Mutating a minibinder against a Mycobacteroides transcriptional regulator

The target is a transcriptional regulator from Mycobacteroides, possibly a single domain of it: MGNSQAHLELFADCRLRAVFDLFAHRWDLVVMAALHDGPRRRNDLHERIGGLSDKVLTESLRRLLSAGLLTRRRYEQMPPRVEYELTTLGMSLVDGPMCVWGDWIHEHGDQILAAQENSAKHLRLHP

The starting minibinder is: SLYEDMTEEELEELHEQGVEIAREVLDSGDSSPEAVAAFFAGLAIIMMVALLQVEKDRRRRAAQ

In silico complex, binder last:
Amino acid sequence: MGNSQAHLELFADCRLRAVFDLFAHRWDLVVMAALHDGPRRRNDLHERIGGLSDKVLTESLRRLLSAGLLTRRRYEQMPPRVEYELTTLGMSLVDGPMCVWGDWIHEHGDQILAAQENSAKHLRLHP
Amino acid sequence: SLYEDMTEEELEELHEQGVEIAREVLDSGDSSPEAVAAFFAGLAIIMMVALLQVEKDRRRRAAQ
């Protein structure tokens, strides 16, 4: 809660908008999560992420590269191998908010469900 | 479980709902405590959809 003036400056900050725009794309965080364990080729990413078309993966990779969250690595071999890898900045997003959130849900999610705070979960089940 | 019940279409719809909640707050410039809570609730929904997708994909691969 703390400092309301600093809080107001946060919402006016173009940095907050830029980060939100990253989150607003359906697959960008999912692509980053798929790279958490190490570099992967494009086709490996496509196979690992269900529901993701080739076009959408291309656009996601382009945005993530442009944002400095991934790097493209070319290995000298025949034929050349190209892999995508999280940068230090990209890894910080996955290791930070995503892992912390995921770990908490894994540890405590059943307690939340049992405590009757599941109306959002059931929205599509109770039209 | 929740992971097994949600289709790709349902995940997409939930993601869009989270985005709309957060975007509306961000675009309004409202910084009241209520607006801040709504913004982060939108982000939490977005993050949850990503994690649900990751788990769904993990389970699909494990079944192969």
């Amino acid at each position: 809660m703390g400092n309301s003036q600093a809080h107001l400056e946060l919402f006016a900050d173009c940095r907050l908008r830029a980060v939100f725009d990253l989150f607003a794309h359906r697959w960008d965080l999912v692509v980053m999560a798929a790279l958490h364990d190490g570099p992967r080729r494009r086709n490996d990413l496509h196979e690992r992420i269900g529901g993701l078309s080739d076009k959408v993966l291309t656009e996601s990779l382009r945005r993530l590269l442009s944002a400095g969250l991934l790097t493209r690595r070319r290995y000298e071999q025949m034929p050349p191998r190209v892999e995508y890898e999280l940068t230090t900045l990209g890894m910080s997003l996955v290791d930070g908010p995503m892992c912390v959130w995921g770990d908490w849900i894994h540890e405590h999610g059943d307690q939340i469900l049992a405590a009757q705070e599941n109306s959002a979960k059931h929205l599509r089940l109770h039209p | 479980s929740l992971y097994e019940d949600m289709t790709e279409e349902e995940l997409e719809e939930l993601h869009e709902q989270g985005v709309e909640i957060a975007r509306e707050v961000l675009d309004s410039g409202d910084s009241s405590p209520e607006a801040v809570a709504a913004f982060f609730a939108g982000l939490a929904i977005i993050m949850m959809v990503a994690l649900l997708q990751v788990e769904k994909d993990r389970r699909r691969r494990a079944a192969q």

All structures and binding effects here come from computation, not measurement.

Problem: Binder Val19 rests against target Ala24, while binder Glu10 and Gln17 have no steady partners. What does p.Glu10Met/p.Gln17Leu/p.Val19His do?

Solution: Predicted affinity falls sharply. His19 touches target Phe20 and Ala24, and the other two positions stay unengaged. A larger, polar ring may suit this nonpolar patch poorly. The starting design remains the reference, the best so far.

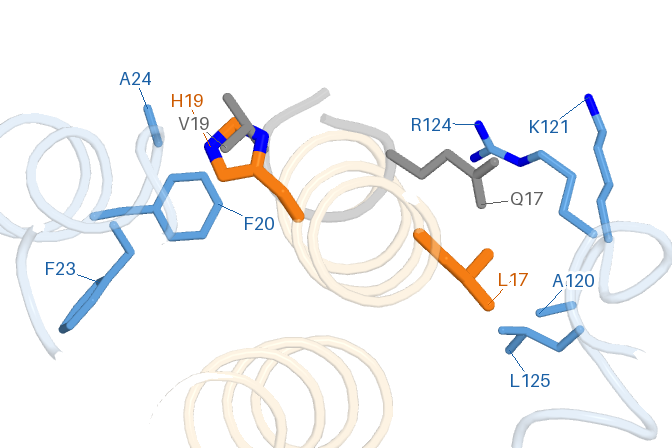
Mutations p.Val19His and p.Gln17Leu with target Phe20, Phe23 and Ala24, showing old side chains in gray, new ones in orange and the target in blue. Each close-up shows one of several predicted models, with close polar atoms joined by dashes; the discussion ignores those that don't recur across predictions.

Problem: Binder Leu26 lies against target Leu16, Arg17 and Phe20, Arg60 hydrogen-bonds to the backbone of target Glu47 and Arg48, and Leu2 is free. How does p.Leu2Tyr/p.Leu26Glu/p.Arg60Tyr fare?

Solution: It is far inferior by the score. Glu26 forms a salt bridge with target Arg17 but leaves Leu16 and Phe20, and neither tyrosine finds a partner. The new charge pair probably cannot repay the lost packing and hydrogen bonds.

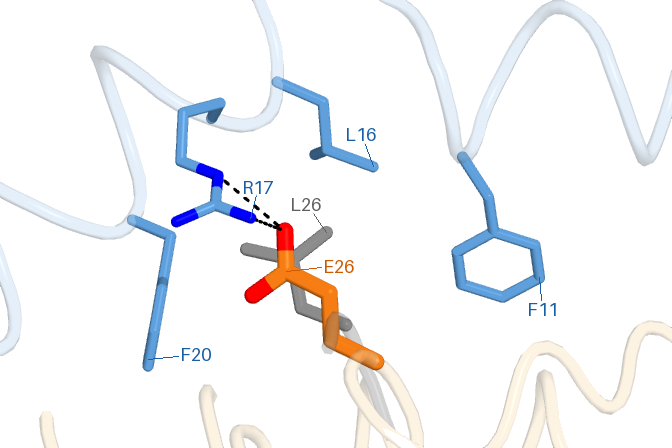
Mutation p.Leu26Glu with target Leu16, Arg17 and Phe20.

Problem: Binder Val19 meets target Ala24, Ala22 meets target Phe20, and Met6 has no steady contact. What follows from p.Met6Gln/p.Val19Leu/p.Ala22Lys?

Solution: Predicted binding is greatly reduced, and no reliable complex emerges. Crowding near target Phe20 is plausible, but there are no contacts to check.

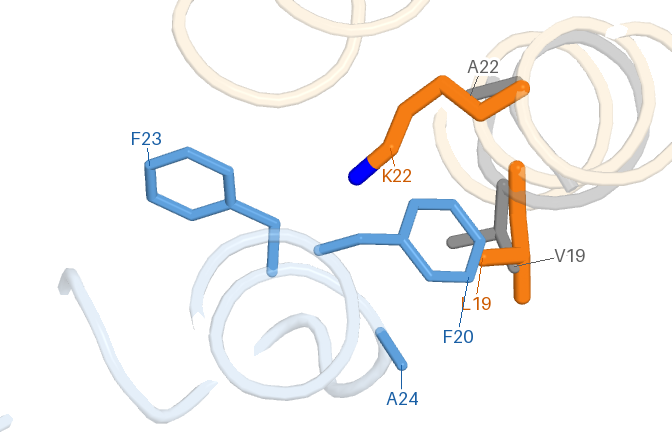
Mutations p.Val19Leu and p.Ala22Lys with target Phe20, Phe23 and Ala24.

Problem: Val36, in the binder's second helix, touches target Phe11. What is the effect of p.Val36Arg?

Solution: Predicted affinity rises, and this becomes the reference. Arg36 has no steady partner, while binder Phe39 shifts from target Phe11 to Phe20. That rearrangement may help, though the contacts do not clearly explain the gain.

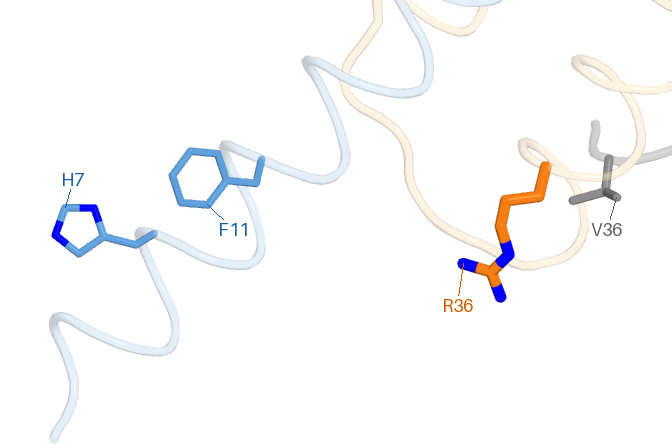
Mutation p.Val36Arg with target His7 and Phe11.

Problem: Binder Ala22 and Arg23 both contact target Phe20, and Tyr3 grazes target Ile105. How does p.Tyr3Leu/p.Ala22Ile/p.Arg23Met compare?

Solution: Predicted affinity is lower. Ile22 and Met23 still reach target Phe20, but binder Phe39 no longer does, and binder Asp27 loses its salt bridge to target Arg17. Added bulk at 22 may disturb the fit.

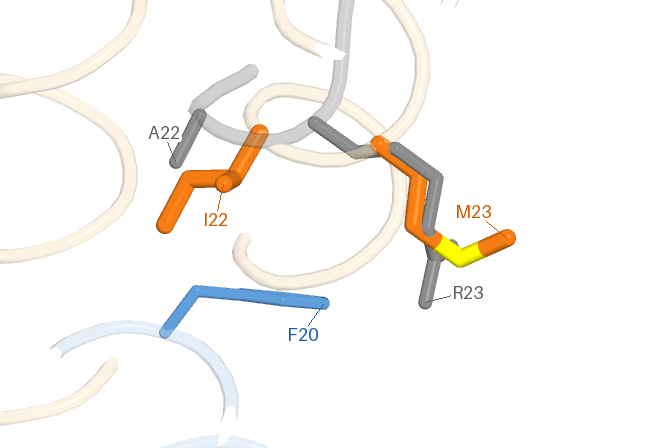
Mutations p.Ala22Ile and p.Arg23Met with target Phe20.

Problem: Binder Leu26 and Phe39 both cover target Leu16 and Phe20. Leu26 also contacts target Arg17, and Leu11 brushes target Arg26. What happens with p.Leu11Phe/p.Leu26Tyr/p.Phe39Gly?

Solution: The set is predicted to impair binding severely. Phe11 settles against target Arg26 and Tyr26 hydrogen-bonds to target Arg17, but Gly39 hardly reaches target Phe20. Uncovering the hydrophobic patch is a likely cost, and glycine may also weaken the helix.

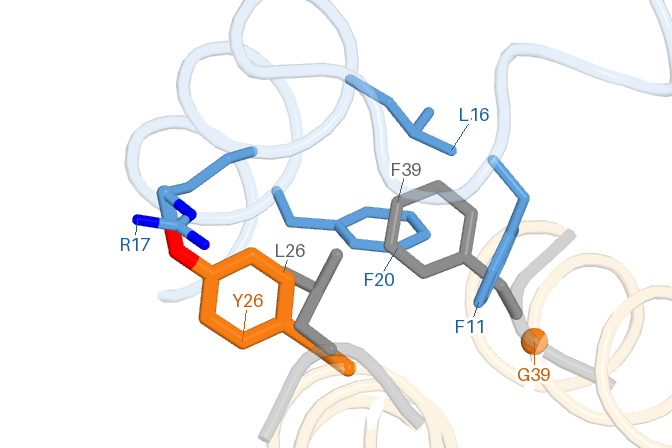
Mutations p.Leu26Tyr and p.Phe39Gly with target Leu16, Arg17 and Phe20.

Problem: Binder Asp5 sits in a loop with no lasting target contact. Does p.Asp5Asn matter?

Solution: Predicted binding is essentially unchanged, so the reference stays. Asn5 is equally unengaged, which probably makes the lost charge unimportant.

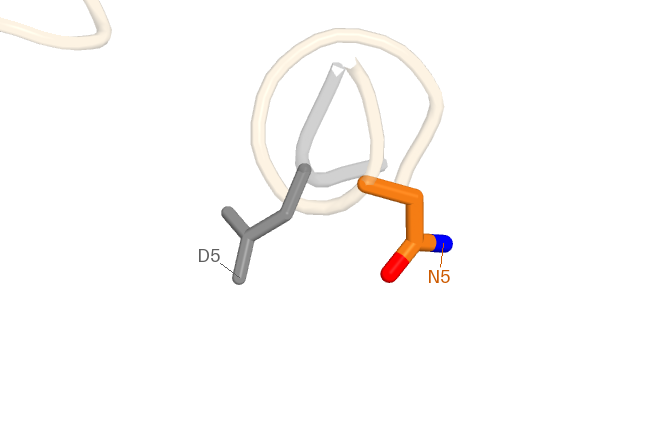
Mutation p.Asp5Asn, with no target residue near enough to draw.

Problem: Binder Ala22 presents just a methyl group to target Phe20. What does p.Ala22Tyr bring?

Solution: Predicted affinity drops steeply. Tyr22 touches target Phe20, but binder Phe39 loses that contact. This single mutation suggests that position 22 needs to stay small, in keeping with the lysine and isoleucine variants.

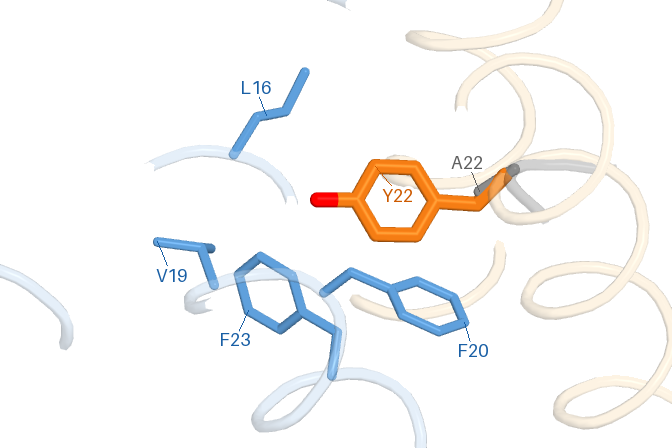
Mutation p.Ala22Tyr with target Leu16, Val19, Phe20 and Phe23.

Problem: Binder Ala44 only skims target Trp101. How does p.Ala44Lys do?

Solution: Predicted affinity is about the same, and the mutation is not kept. Lys44 lies against the tryptophan, so there seems to be room for a longer side chain, though this one earns nothing.

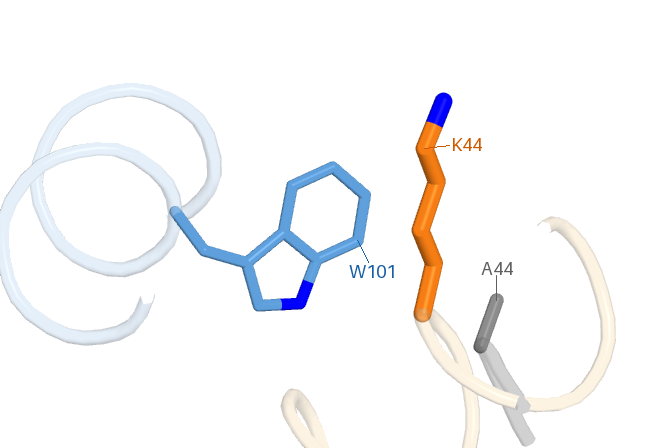
Mutation p.Ala44Lys with target Trp101.

Problem: Binder Asp57 touches target Ile49 and hydrogen-bonds to the Gly50 backbone. Binder Leu2 and Phe40 graze target Leu113 and Leu16, respectively. What comes of p.Leu2Phe/p.Phe40Ile/p.Asp57Asn?

Solution: The variant is inferior by the score. Asn57 bonds to the backbone of target Ile49 instead, and Phe2 and Ile40 lack steady contacts. Aspartate may fit this loop better, but its role is not isolated.

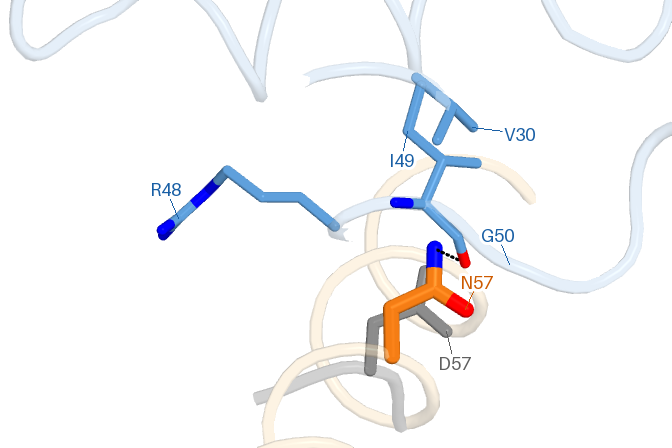
Mutation p.Asp57Asn with target Arg48, Ile49 and Gly50.

Problem: Binder Glu8 and Glu12 each form a salt bridge with target Arg26, and Phe40 lightly touches target Leu16. What about p.Glu8Gln/p.Glu12Asp/p.Phe40Val?

Solution: Predicted binding holds level, leaving the reference in place. Gln8 gives up its bridge, Asp12 keeps one, and Val40 meets target Phe11. One acidic partner may be enough for target Arg26.

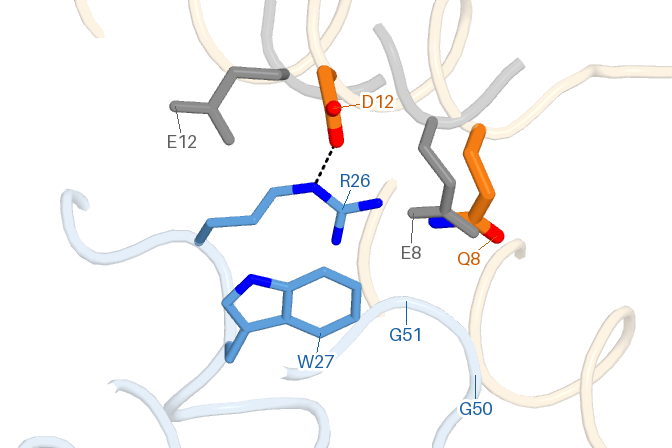
Mutations p.Glu8Gln and p.Glu12Asp with target Arg26, Trp27, Gly50 and Gly51.

Problem: Binder Glu12 pairs with target Arg26. What does p.Glu12Asp do alone?

Solution: Predicted affinity hardly moves, and Glu12 stays. The shorter acid still makes the salt bridge, so either length seems to serve.

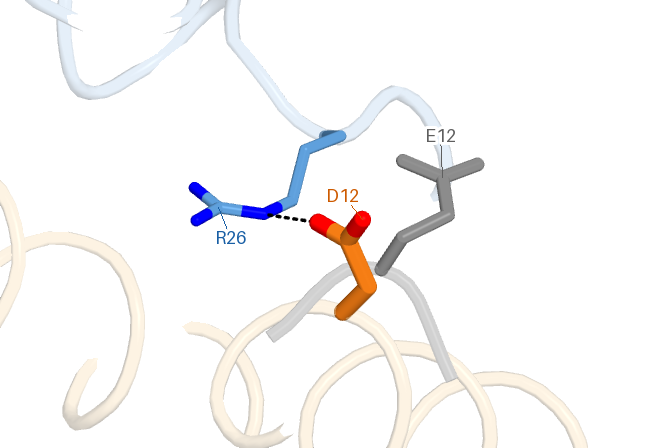
Mutation p.Glu12Asp with target Arg26.

Problem: Binder Glu8 pairs with target Arg26, Val25 has no steady partner, and Ala44 skims target Trp101. How does p.Glu8Asn/p.Val25Pro/p.Ala44Leu turn out?

Solution: Predicted binding is improved, and all three mutations join p.Val36Arg in the reference. Asn8 trades the salt bridge for a hydrogen bond to the backbone of target Gly50. Leu44 packs against target Trp101, with a backbone hydrogen bond as well, while Pro25 makes no steady contact. The new bonds and the nonpolar cover for the tryptophan could all help, but no one mutation can be credited.

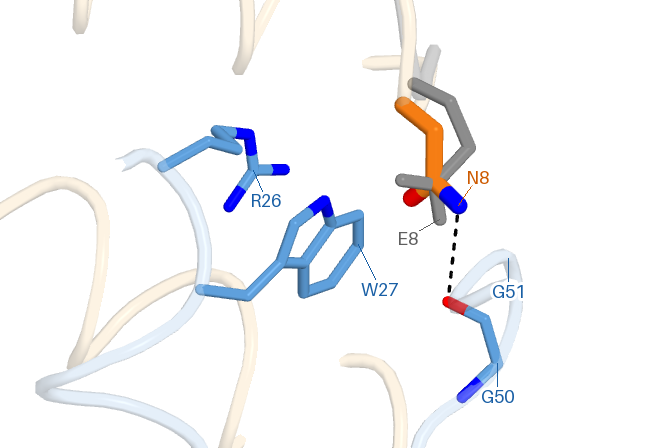
Mutation p.Glu8Asn with target Arg26, Trp27, Gly50 and Gly51.

Problem: Binder Asn8 bonds to target Gly50, Phe39 covers target Leu16 and Phe20, and Ala50 touches target Leu29. Where does p.Asn8Ala/p.Phe39Met/p.Ala50Ser lead?

Solution: Predicted affinity is much lower. Ala8 loses the hydrogen bond, Met39 moves from target Phe20 toward Ala12, and Ser50 sets a hydroxyl beside nonpolar target Leu29. Any of these could contribute.

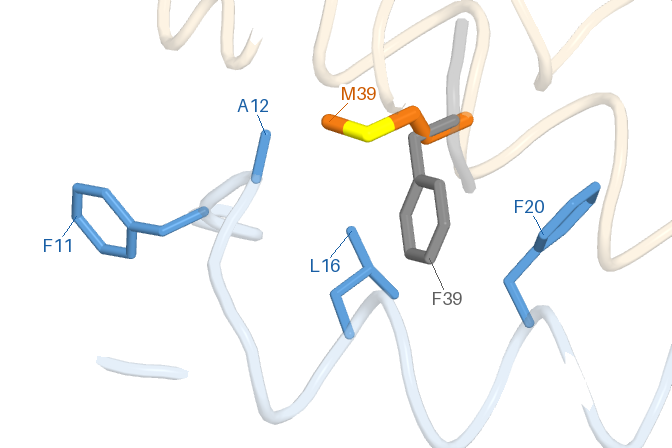
Mutation p.Phe39Met with target Phe11, Ala12, Leu16 and Phe20.

Problem: Binder Gln53 hydrogen-bonds to target Arg26 and leans on Trp27 and Val30. What is the result of p.Gln53Leu?

Solution: This one mutation is predicted to impair binding greatly. Leu53 touches all three residues but cannot make the side-chain hydrogen bond, and binder Asn8 loses its bond to target Gly50. The site apparently needs a polar tip as well as packing.

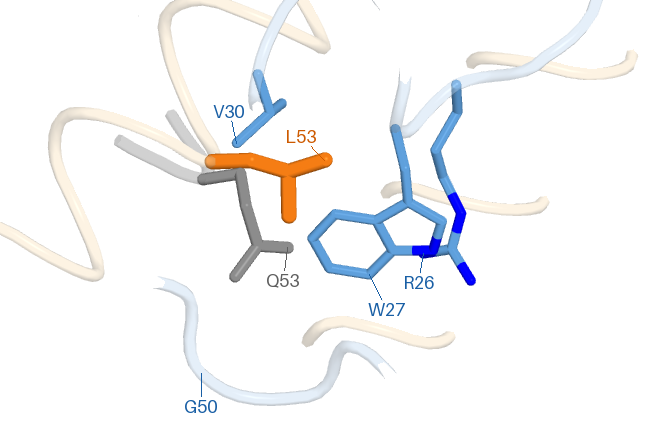
Mutation p.Gln53Leu with target Arg26, Trp27, Val30 and Gly50.

Problem: Binder Ala22 and Arg23 contact target Phe20, and Ala50 contacts target Leu29. How is p.Ala22Asp/p.Arg23Ala/p.Ala50Ser received?

Solution: It is far inferior by the score, with no trustworthy binding pose. Polar groups facing two hydrophobic residues may be responsible, as may the shortened side chain at 23.

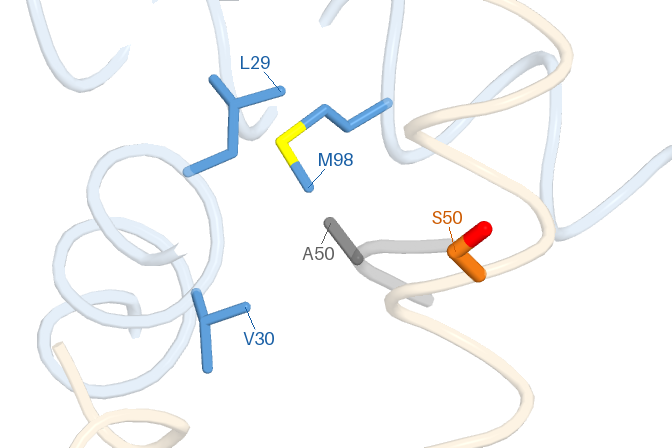
Mutation p.Ala50Ser, laid onto the reference's pose, with target Leu29, Val30 and Met98.

Problem: Binder Val19 touches target Phe20 and Ala24, and Asp57 holds target Ile49 and Gly50. Binder Arg61 bonds to the backbone of target Arg48, despite their like charges. What does p.Val19Gln/p.Asp57His/p.Arg61Phe yield?

Solution: Predicted affinity falls a long way, and the binder has no dependable placement. The mutations may disrupt both nonpolar packing and backbone hydrogen bonds, but no contacts are available to confirm it.

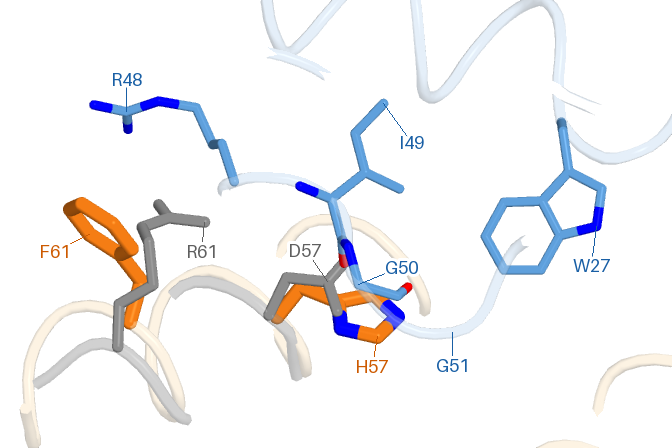
Mutations p.Asp57His and p.Arg61Phe with target Arg48, Ile49 and Gly50.

The best design carries p.Glu8Asn/p.Val25Pro/p.Val36Arg/p.Ala44Leu. Its predicted affinity is far higher than that of the start, and its interface is modelled with confidence.

Its sequence is: SLYEDMTNEELEELHEQGVEIAREPLDSGDSSPEARAAFFAGLLIIMMVALLQVEKDRRRRAAQ

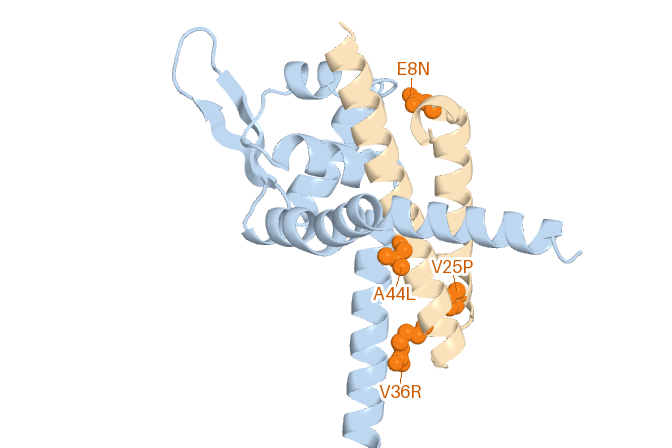
The final complex, with the target in pale blue, the binder in pale orange and side chains that differ from the start as orange spheres.

The predictions favor close nonpolar packing around target Leu16, Phe20 and Ala24, supplied by binder Val19, a small Ala22, Leu26 and an aromatic Phe39. Binder Asp27 adds a salt bridge to target Arg17. Binder Leu43, Ile46 and Met47 cover target Phe23, though they were never varied. Leu44, Met47 and Leu51 meet target Trp101, and Ala50 faces target Leu29.

Around target Arg26 and the stretch from Arg48 to Gly50, the predictions favor hydrogen-bonding side chains: binder Gln53 most clearly, along with Asn8, Asp57, Arg60 and Arg61. They also prefer arginine to valine at binder position 36, for no evident contact.

The clearest things to avoid in the binder are bulk at 22 and a purely nonpolar residue at 53. Replacing Val19, Leu26 or Phe39, or putting serine at 50, also goes with much weaker predicted binding, although those mutations were only tried in combinations.